Student: This site on the bacterial enzyme steroid delta-isomerase mixes greasy side chains with charged and polar ones. How can an antibody cover the first kind without stranding the others away from water?

The target sequence is: MLRPEGVVPGSTDDSSASSETTFPVHKQLEAYNARDIEAFMQWWAEDCEYYAFPSTLLAKGAAEVRARHVSRFDEPNLFGRLIARSVVDNVVVDHEVVTRTFAEGEGEVDVLAIYEVQHGKIVKAWFKMGTPRLTCEGD

The starting antibody Fv is: VH: QVQLVQSGAEVKKPGASVKVSCKAFGYTFILSLIHWVRQAPGQGLEWVGWIDVFDNVANYAQKFQGRVTMTRDTSISTAYMELSRLRSDDTAVYYCARQDFDGDRIDIWGQGTMVTVSS VL: DIQMTQSPSSVSASVGDRVTIACRASESIDKYLNWYQQRPGKAPQLLIYAASSLESGVPSRFSGSGSGTDFTLTINSLQPEDFATYYCQQNKFLPMTFGGGTKLEIK

Predicted complex (target, then binder):
Amino acid sequence: MLRPEGVVPGSTDDSSASSETTFPVHKQLEAYNARDIEAFMQWWAEDCEYYAFPSTLLAKGAAEVRARHVSRFDEPNLFGRLIARSVVDNVVVDHEVVTRTFAEGEGEVDVLAIYEVQHGKIVKAWFKMGTPRLTCEGD
Amino acid sequence: QVQLVQSGAEVKKPGASVKVSCKAFGYTFILSLIHWVRQAPGQGLEWVGWIDVFDNVANYAQKFQGRVTMTRDTSISTAYMELSRLRSDDTAVYYCARQDFDGDRIDIWGQGTMVTVSS
Amino acid sequence: DIQMTQSPSSVSASVGDRVTIACRASESIDKYLNWYQQRPGKAPQLLIYAASSLESGVPSRFSGSGSGTDFTLTINSLQPEDFATYYCQQNKFLPMTFGGGTKLEIK
Repeated sequence: MLRPEGVVPGSTDDSSASSETTFPVHKQLEAYNARDIEAFMQWWAEDCEYYAFPSTLLAKGAAEVRARHVSRFDEPNLFGRLIARSVVDNVVVDHEVVTRTFAEGEGEVDVLAIYEVQHGKIVKAWFKMGTPRLTCEGD
Repeated sequence: QVQLVQSGAEVKKPGASVKVSCKAFGYTFILSLIHWVRQAPGQGLEWVGWIDVFDNVANYAQKFQGRVTMTRDTSISTAYMELSRLRSDDTAVYYCARQDFDGDRIDIWGQGTMVTVSS
Repeated sequence: DIQMTQSPSSVSASVGDRVTIACRASESIDKYLNWYQQRPGKAPQLLIYAASSLESGVPSRFSGSGSGTDFTLTINSLQPEDFATYYCQQNKFLPMTFGGGTKLEIK
């Protein structure tokens, strides 16, 4: 429910334009960690674009973004831990460590997630994935 | 050193299924896309689909929707394409090809797997 | 789907000739176009990516140009090993699509 204490629904904070830019990104991370596909999709524009960094289009439009996340949200340990956030104009860059379930076991991956936000929604995103590492006893 | 090695030739009857394997060597398999492309004898190249190895998400050309399934097993760095309800016009060489996440080019191709569908 | 139209479908040429192969996309694909060479009995090999970038190990007699909808592969001073079939391929939109190929034959 309330992941970020400073981004509470109904707050009247007018301190910076960056809160309009970061709010959709933060809310979709909250929903991601709750594995709530309906809440997650509310923050993506209908005509959004989803890339592997730097240029490979993996999903075009909200329907394809949803399809990618339906089975991912079945992972019981799915969690994106925010390490750092930078904002420049309407672009948010999150460094996350994401817990994923792989065929060889539970693991973590560092991700740079880059979001372009317009009118309170994510219109484009790019993901740079690091090399996954297993967190369970490996061989 | 970087290479994709495919399973051997298959002969199938109409109505059967075929599953072709593609084992990756020499690169980080999970950080890639694997494309499947076919070529009927004497014909051009036709994209069948791809699998995003990291997320296990596949996209198929509309022509194959409902008959093809692309999967992978990251523990053995292997991608698979299964094509069902085979017809004679599915006779082709089937290639796998990688696209590294850090690049935007399809640079490494498997040797191809001949699938022959005959009664 | 994006239709990729290649021309000519075949060309006969001699060693030392300059050959130009055209590829047209049905919609703008910016510079998201690849060229492949396929020798008989072999898998395709990437020659050019991003319309004009030469893949490592490809001879400099190959060059690519164009953006948007119109693209060209040029082979300067043909060599015996260049007799093959050439394909363009767009990689901006799914489904990815190939041109019909251009067979380059020795005269």

Tutor: We can compare variants, bearing in mind that every structure and outcome here is computed rather than measured. HC and LC mark the antibody's heavy and light chains, each numbered sequentially.

Student: Would HC Asp52 to Pro hurt the antibody's grip?

Tutor: Yes, predicted binding weakens sharply. In the start, this CDR-H2 aspartate forms a salt bridge with target Arg68. The variant has no reliable modelled pose, but proline removes the charge and may also distort the loop.

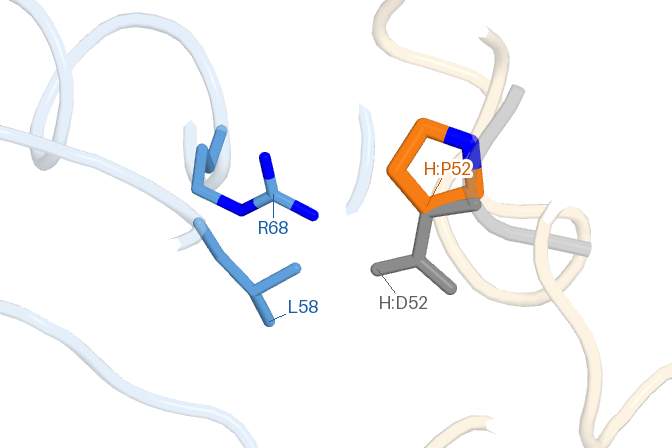
HC Asp52 to Pro, with the old side chain in gray, the new one in orange, and target Leu58 and Arg68 in blue. Dashes in these pictures mark polar contacts in a single prediction; the text counts only contacts that most of the models share.

Student: Is it true that HC Asn59 to Ile with HC Asp102 to Tyr would leave binding unaffected?

Tutor: No, binding is predicted to drop. HC Asn59 grazes target Leu58, and HC Asp102 grazes target Pro54 and Lys128. The variant cannot be placed with confidence, and neither mutation can be blamed separately.

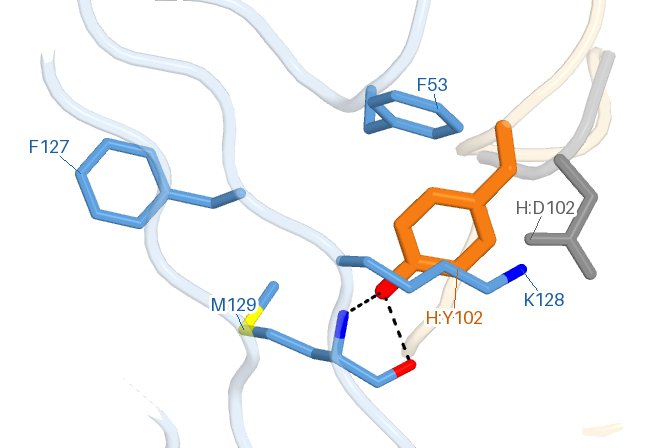
HC Asp102 to Tyr, with target Phe53, Phe127, Lys128 and Met129.

Student: Would HC Asp55 to Glu count as affinity maturation?

Tutor: Yes, predicted affinity rises greatly, and this becomes the parent sequence. The CDR-H2 aspartate pairs with target Arg68, Arg72 and Arg100. Glutamate keeps the bridges to Arg72 and Arg100, while a hydrogen bond from HC Thr74 to target Glu104 disappears. The longer side chain may meet the arginines at a better angle, but the contacts alone don't explain the gain.

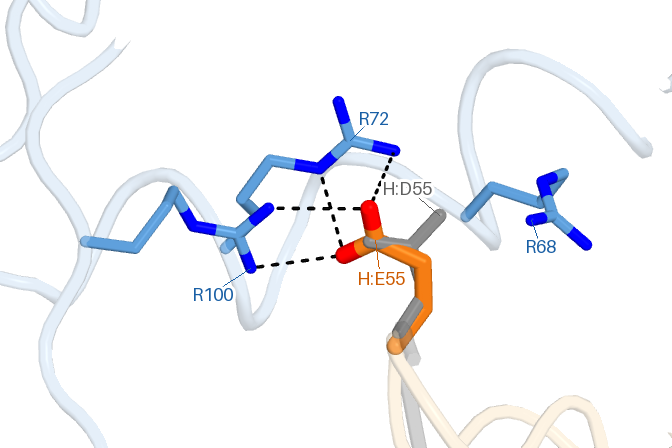
HC Asp55 to Glu, with target Arg68, Arg72 and Arg100.

Student: In which direction does HC Trp50 to Ile push binding?

Tutor: Steeply downward, in the prediction. This CDR-H2 tryptophan lies against target Thr56 and Leu58. Isoleucine makes no lasting contact, although HC Leu33 now meets target Thr56. It is hydrophobic too, but probably too small to replace the broad ring.

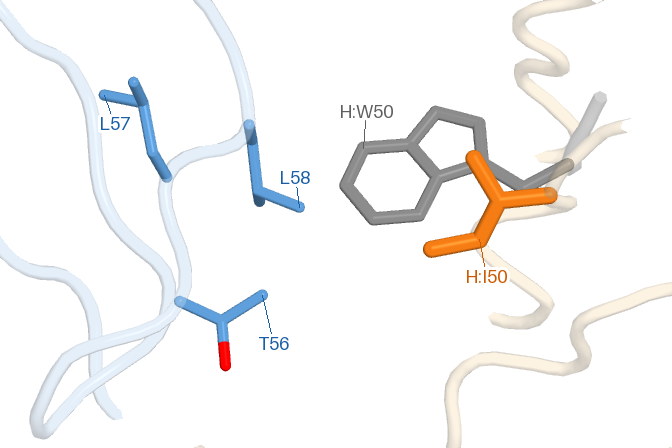
HC Trp50 to Ile, with target Thr56, Leu57 and Leu58.

Student: Would HC Trp50 to Leu with HC Val57 to Ser loosen the grip?

Tutor: Yes, predicted binding is far weaker, and no trustworthy pose emerges. The variant gives up both the ring and the valine that rests against target Arg68. Lost nonpolar packing is a plausible cause, though each mutation's share is unknown.

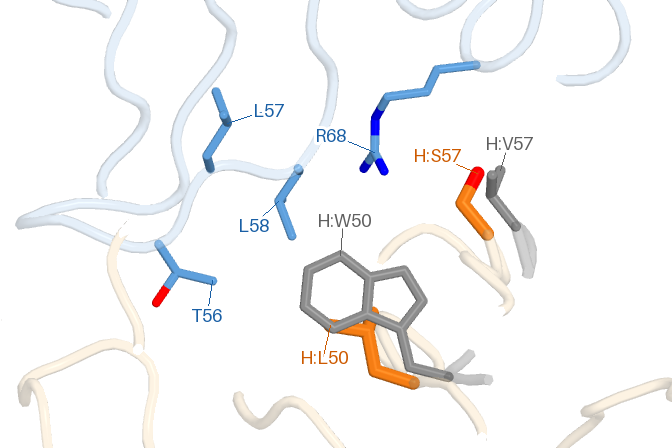
HC Trp50 to Leu and HC Val57 to Ser, with target Thr56, Leu57, Leu58 and Arg68.

Student: Would LC Lys92 to Arg leave binding unaffected?

Tutor: Yes, predicted binding is essentially unchanged, so the parent sequence keeps lysine. Either residue at this CDR-L3 position only brushes target Leu57, so trading one long cation for another probably matters little.

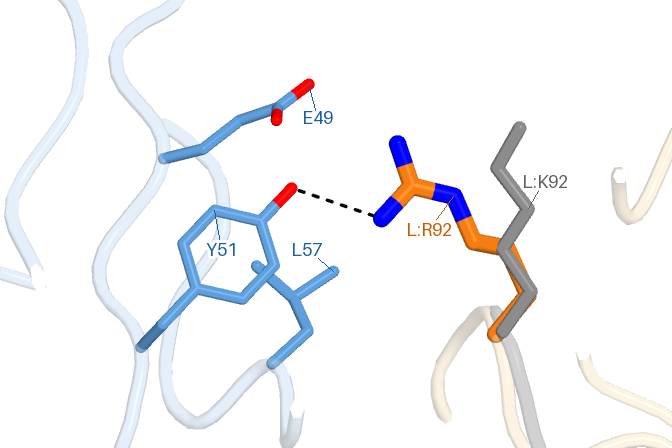
LC Lys92 to Arg, with target Glu49, Tyr51 and Leu57.

Student: Is HC Asn59 to Ile, on its own, an affinity-maturing mutation?

Tutor: No, it erodes predicted affinity. The light touch of this CDR-H2 residue on target Leu58 is lost, although the backbone of HC Phe101 gains a hydrogen bond to target Thr56. Perhaps this peripheral position prefers a polar side chain, but the contacts leave the reason open.

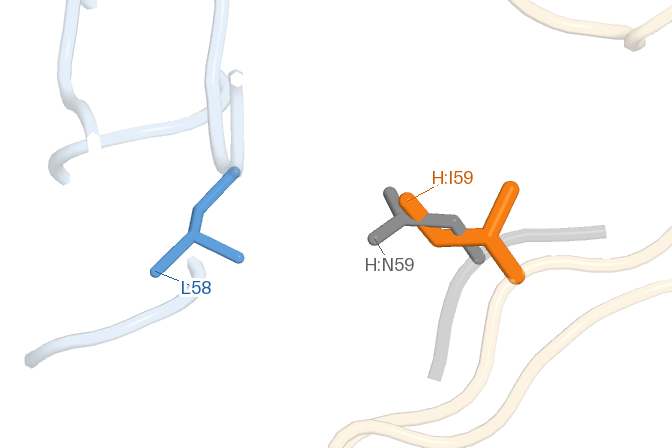
HC Asn59 to Ile, with target Leu58.

Student: Which way does HC Ile30 to Met move binding?

Tutor: Downward, as modelled. In CDR-H1, isoleucine nestles against target Phe102 and Pro132, whereas methionine keeps only Phe102. The branched shape seems to fit this nonpolar patch better than a flexible chain.

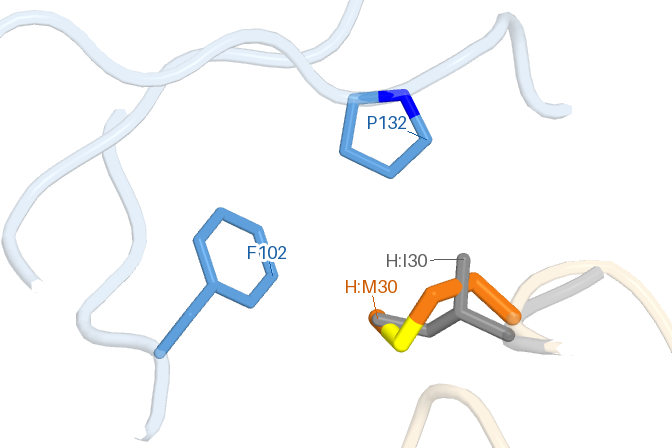
HC Ile30 to Met, with target Phe102 and Pro132.

Student: Would HC Ile30 to Thr with HC Asp102 to Glu hurt the grip?

Tutor: Yes, binding is expected to weaken. Threonine loses hold of target Phe102 and Pro132. In the current parent sequence, HC Asp102 in CDR-H3 forms a salt bridge with target Lys128, and glutamate preserves it. That suggests a cost from lost packing, though this variant doesn't separate the mutations.

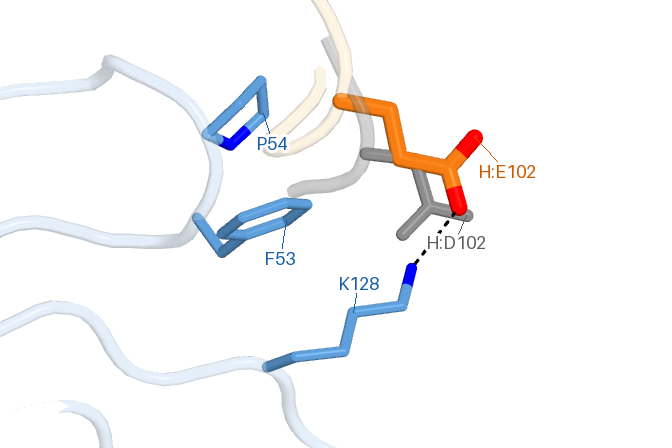
HC Asp102 to Glu, with target Phe53, Pro54 and Lys128.

Student: Is binding indifferent to HC Leu31 to Glu combined with LC Phe93 to Asn?

Tutor: No, predicted binding falls a long way. The antibody adopts a different pose, with HC residue 31 lying against target Thr56 instead of Gly130, and LC residue 93 losing its faint contact with target Lys60. A charge may be unwelcome where the CDR-H1 leucine sits, but either mutation could contribute.

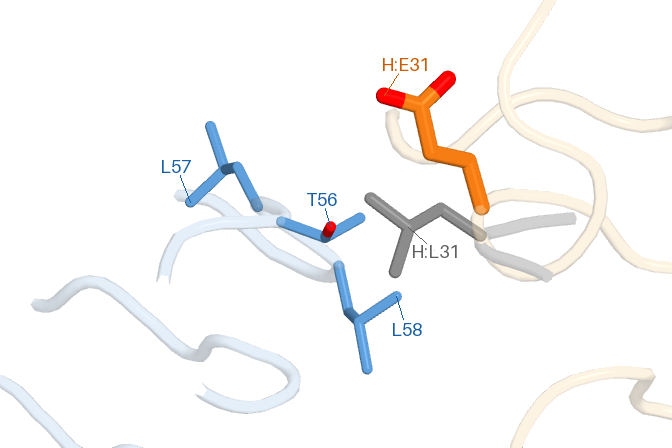
HC Leu31 to Glu, with the old binder laid onto the new pose beside target Thr56, Leu57 and Leu58.

Student: Would HC Trp50 to Gln mature affinity?

Tutor: No, computed affinity erodes badly. Glutamine has no stable contact with target Thr56 or Leu58, and new packing of LC Phe93 against target Lys60 doesn't compensate. Polar and aliphatic replacements both fare poorly, which suggests that the large, flat ring is what matters.

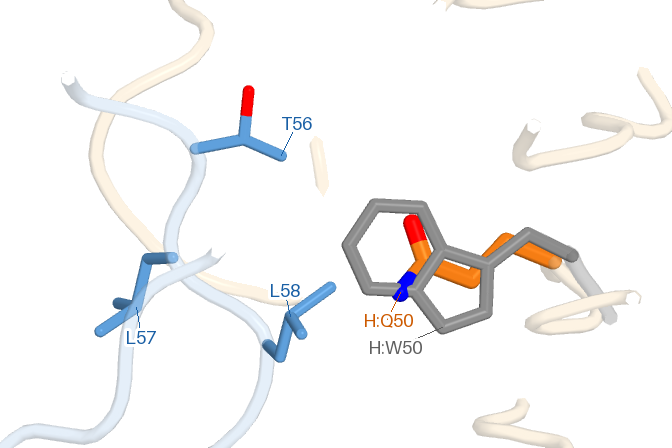
HC Trp50 to Gln, with target Thr56, Leu57 and Leu58.

Student: In which direction does LC Met96 to Tyr push binding?

Tutor: Strongly upward, by prediction, and this becomes the parent sequence. The CDR-L3 methionine has no persistent target contact, and tyrosine only skims target Thr56. That hardly explains so large a gain. The ring might brace neighboring loops, but that is conjecture.

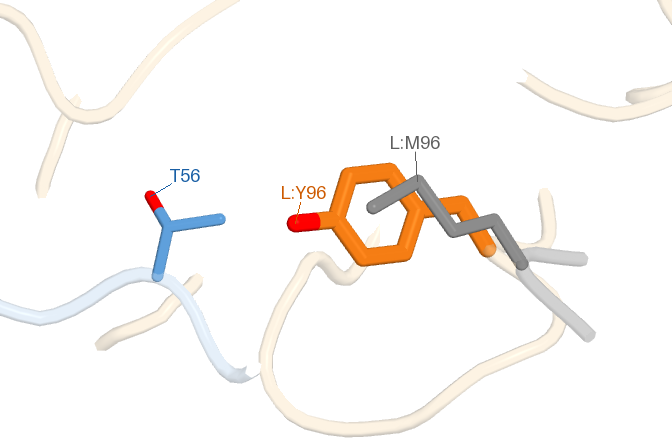
LC Met96 to Tyr, with target Thr56.

Student: Would LC Tyr32 to Arg weaken the antibody's hold?

Tutor: Yes, the predicted loss is large. The CDR-L1 tyrosine rests on target Ser55, while arginine forms a salt bridge with target Asp74. The pose shifts, parting HC Trp50 from target Thr56 and HC Phe101 from target Met129. The new ion pair apparently comes at the expense of more useful packing.

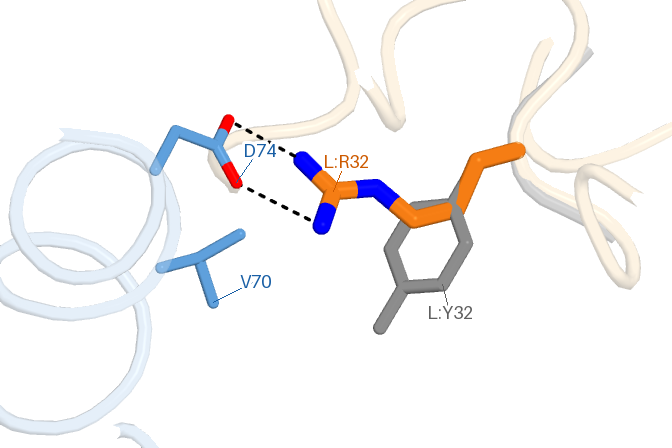
LC Tyr32 to Arg, with the old binder laid onto the new pose beside target Val70 and Asp74.

Student: Is it true that HC Phe101 to Leu with LC Phe93 to Asp would leave binding unchanged?

Tutor: No, predicted binding rises, and both mutations enter the parent sequence. In CDR-H3, phenylalanine contacts target Met129, while leucine also fits against target Ala52. In CDR-L3, aspartate trades a glancing contact with target Leu57 for a salt bridge with target Lys60. Better fit, charge pairing or both could be responsible.

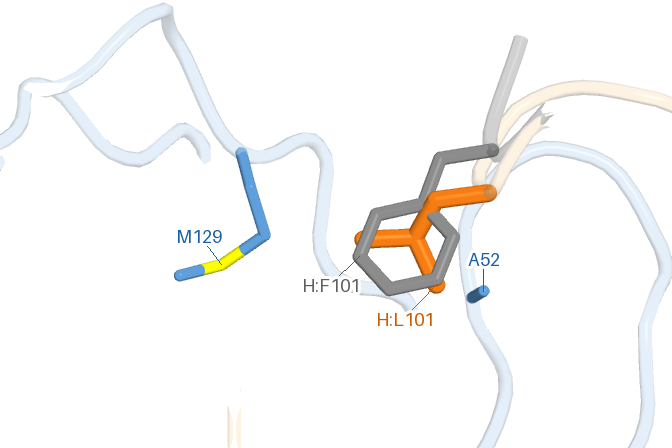
HC Phe101 to Leu, with target Ala52 and Met129.

Student: Would HC Asp52 to Tyr be considered affinity-maturing?

Tutor: No, predicted affinity drops steeply. Tyrosine leans on target Leu58 and gives up the bridge to target Arg68. HC Leu31 also loses target Thr131, HC Leu101 loses target Met129, and the HC Gly103 backbone loses its hydrogen bond to target Thr56. Together with the proline variant, this suggests that the position needs a small acid.

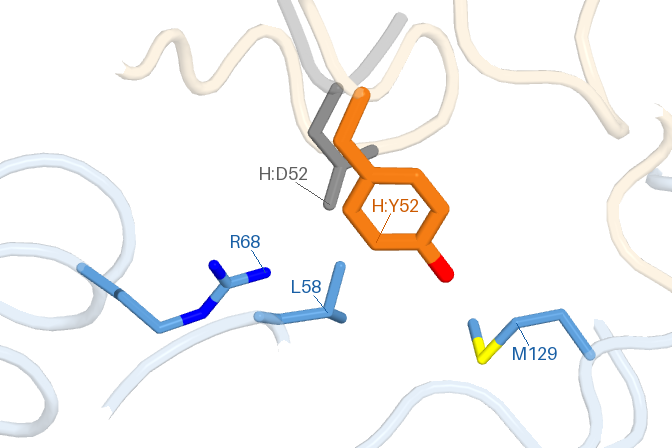
HC Asp52 to Tyr, with target Leu58, Arg68 and Met129.

Student: Which variant comes out best overall?

Tutor: The one carrying HC Asp55 to Glu, HC Phe101 to Leu, LC Phe93 to Asp and LC Met96 to Tyr. It is predicted to bind far better than the start, with a confidently modelled interface.

Its sequence is: VH: QVQLVQSGAEVKKPGASVKVSCKAFGYTFILSLIHWVRQAPGQGLEWVGWIDVFENVANYAQKFQGRVTMTRDTSISTAYMELSRLRSDDTAVYYCARQDLDGDRIDIWGQGTMVTVSS VL: DIQMTQSPSSVSASVGDRVTIACRASESIDKYLNWYQQRPGKAPQLLIYAASSLESGVPSRFSGSGSGTDFTLTINSLQPEDFATYYCQQNKDLPYTFGGGTKLEIK

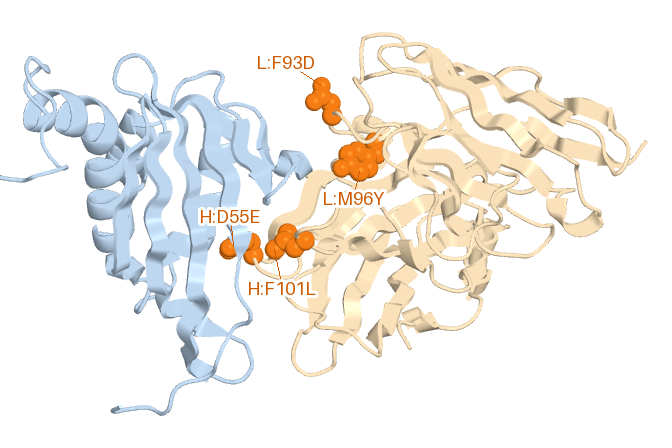
The whole final complex, with the target in pale blue, the binder in pale orange, and side chains that differ from the start as orange spheres.

Student: So what does this target want from a binder?

Tutor: The predictions favor acids facing its basic residues: HC Asp52 for target Arg68, HC Glu55 rather than aspartate for target Arg72 and Arg100, HC Asp102 for target Lys128, and LC Asp93 for target Lys60.

They also favor well-fitted nonpolar side chains. HC Trp50 covers target Thr56 and Leu58, HC Ile30 and Phe54 share the patch around target Phe102 and Pro132, and HC Leu101 meets target Ala52 and Met129. Target Thr56 takes hydrogen bonds from HC Gln99 and the HC Gly103 backbone, with tyrosine preferred nearby at LC position 96.

They argue against shrinking HC Trp50, removing the acid at HC position 52, replacing HC Ile30 with a flexible or polar residue, putting isoleucine at HC position 59, and adding charges that come with a displaced pose.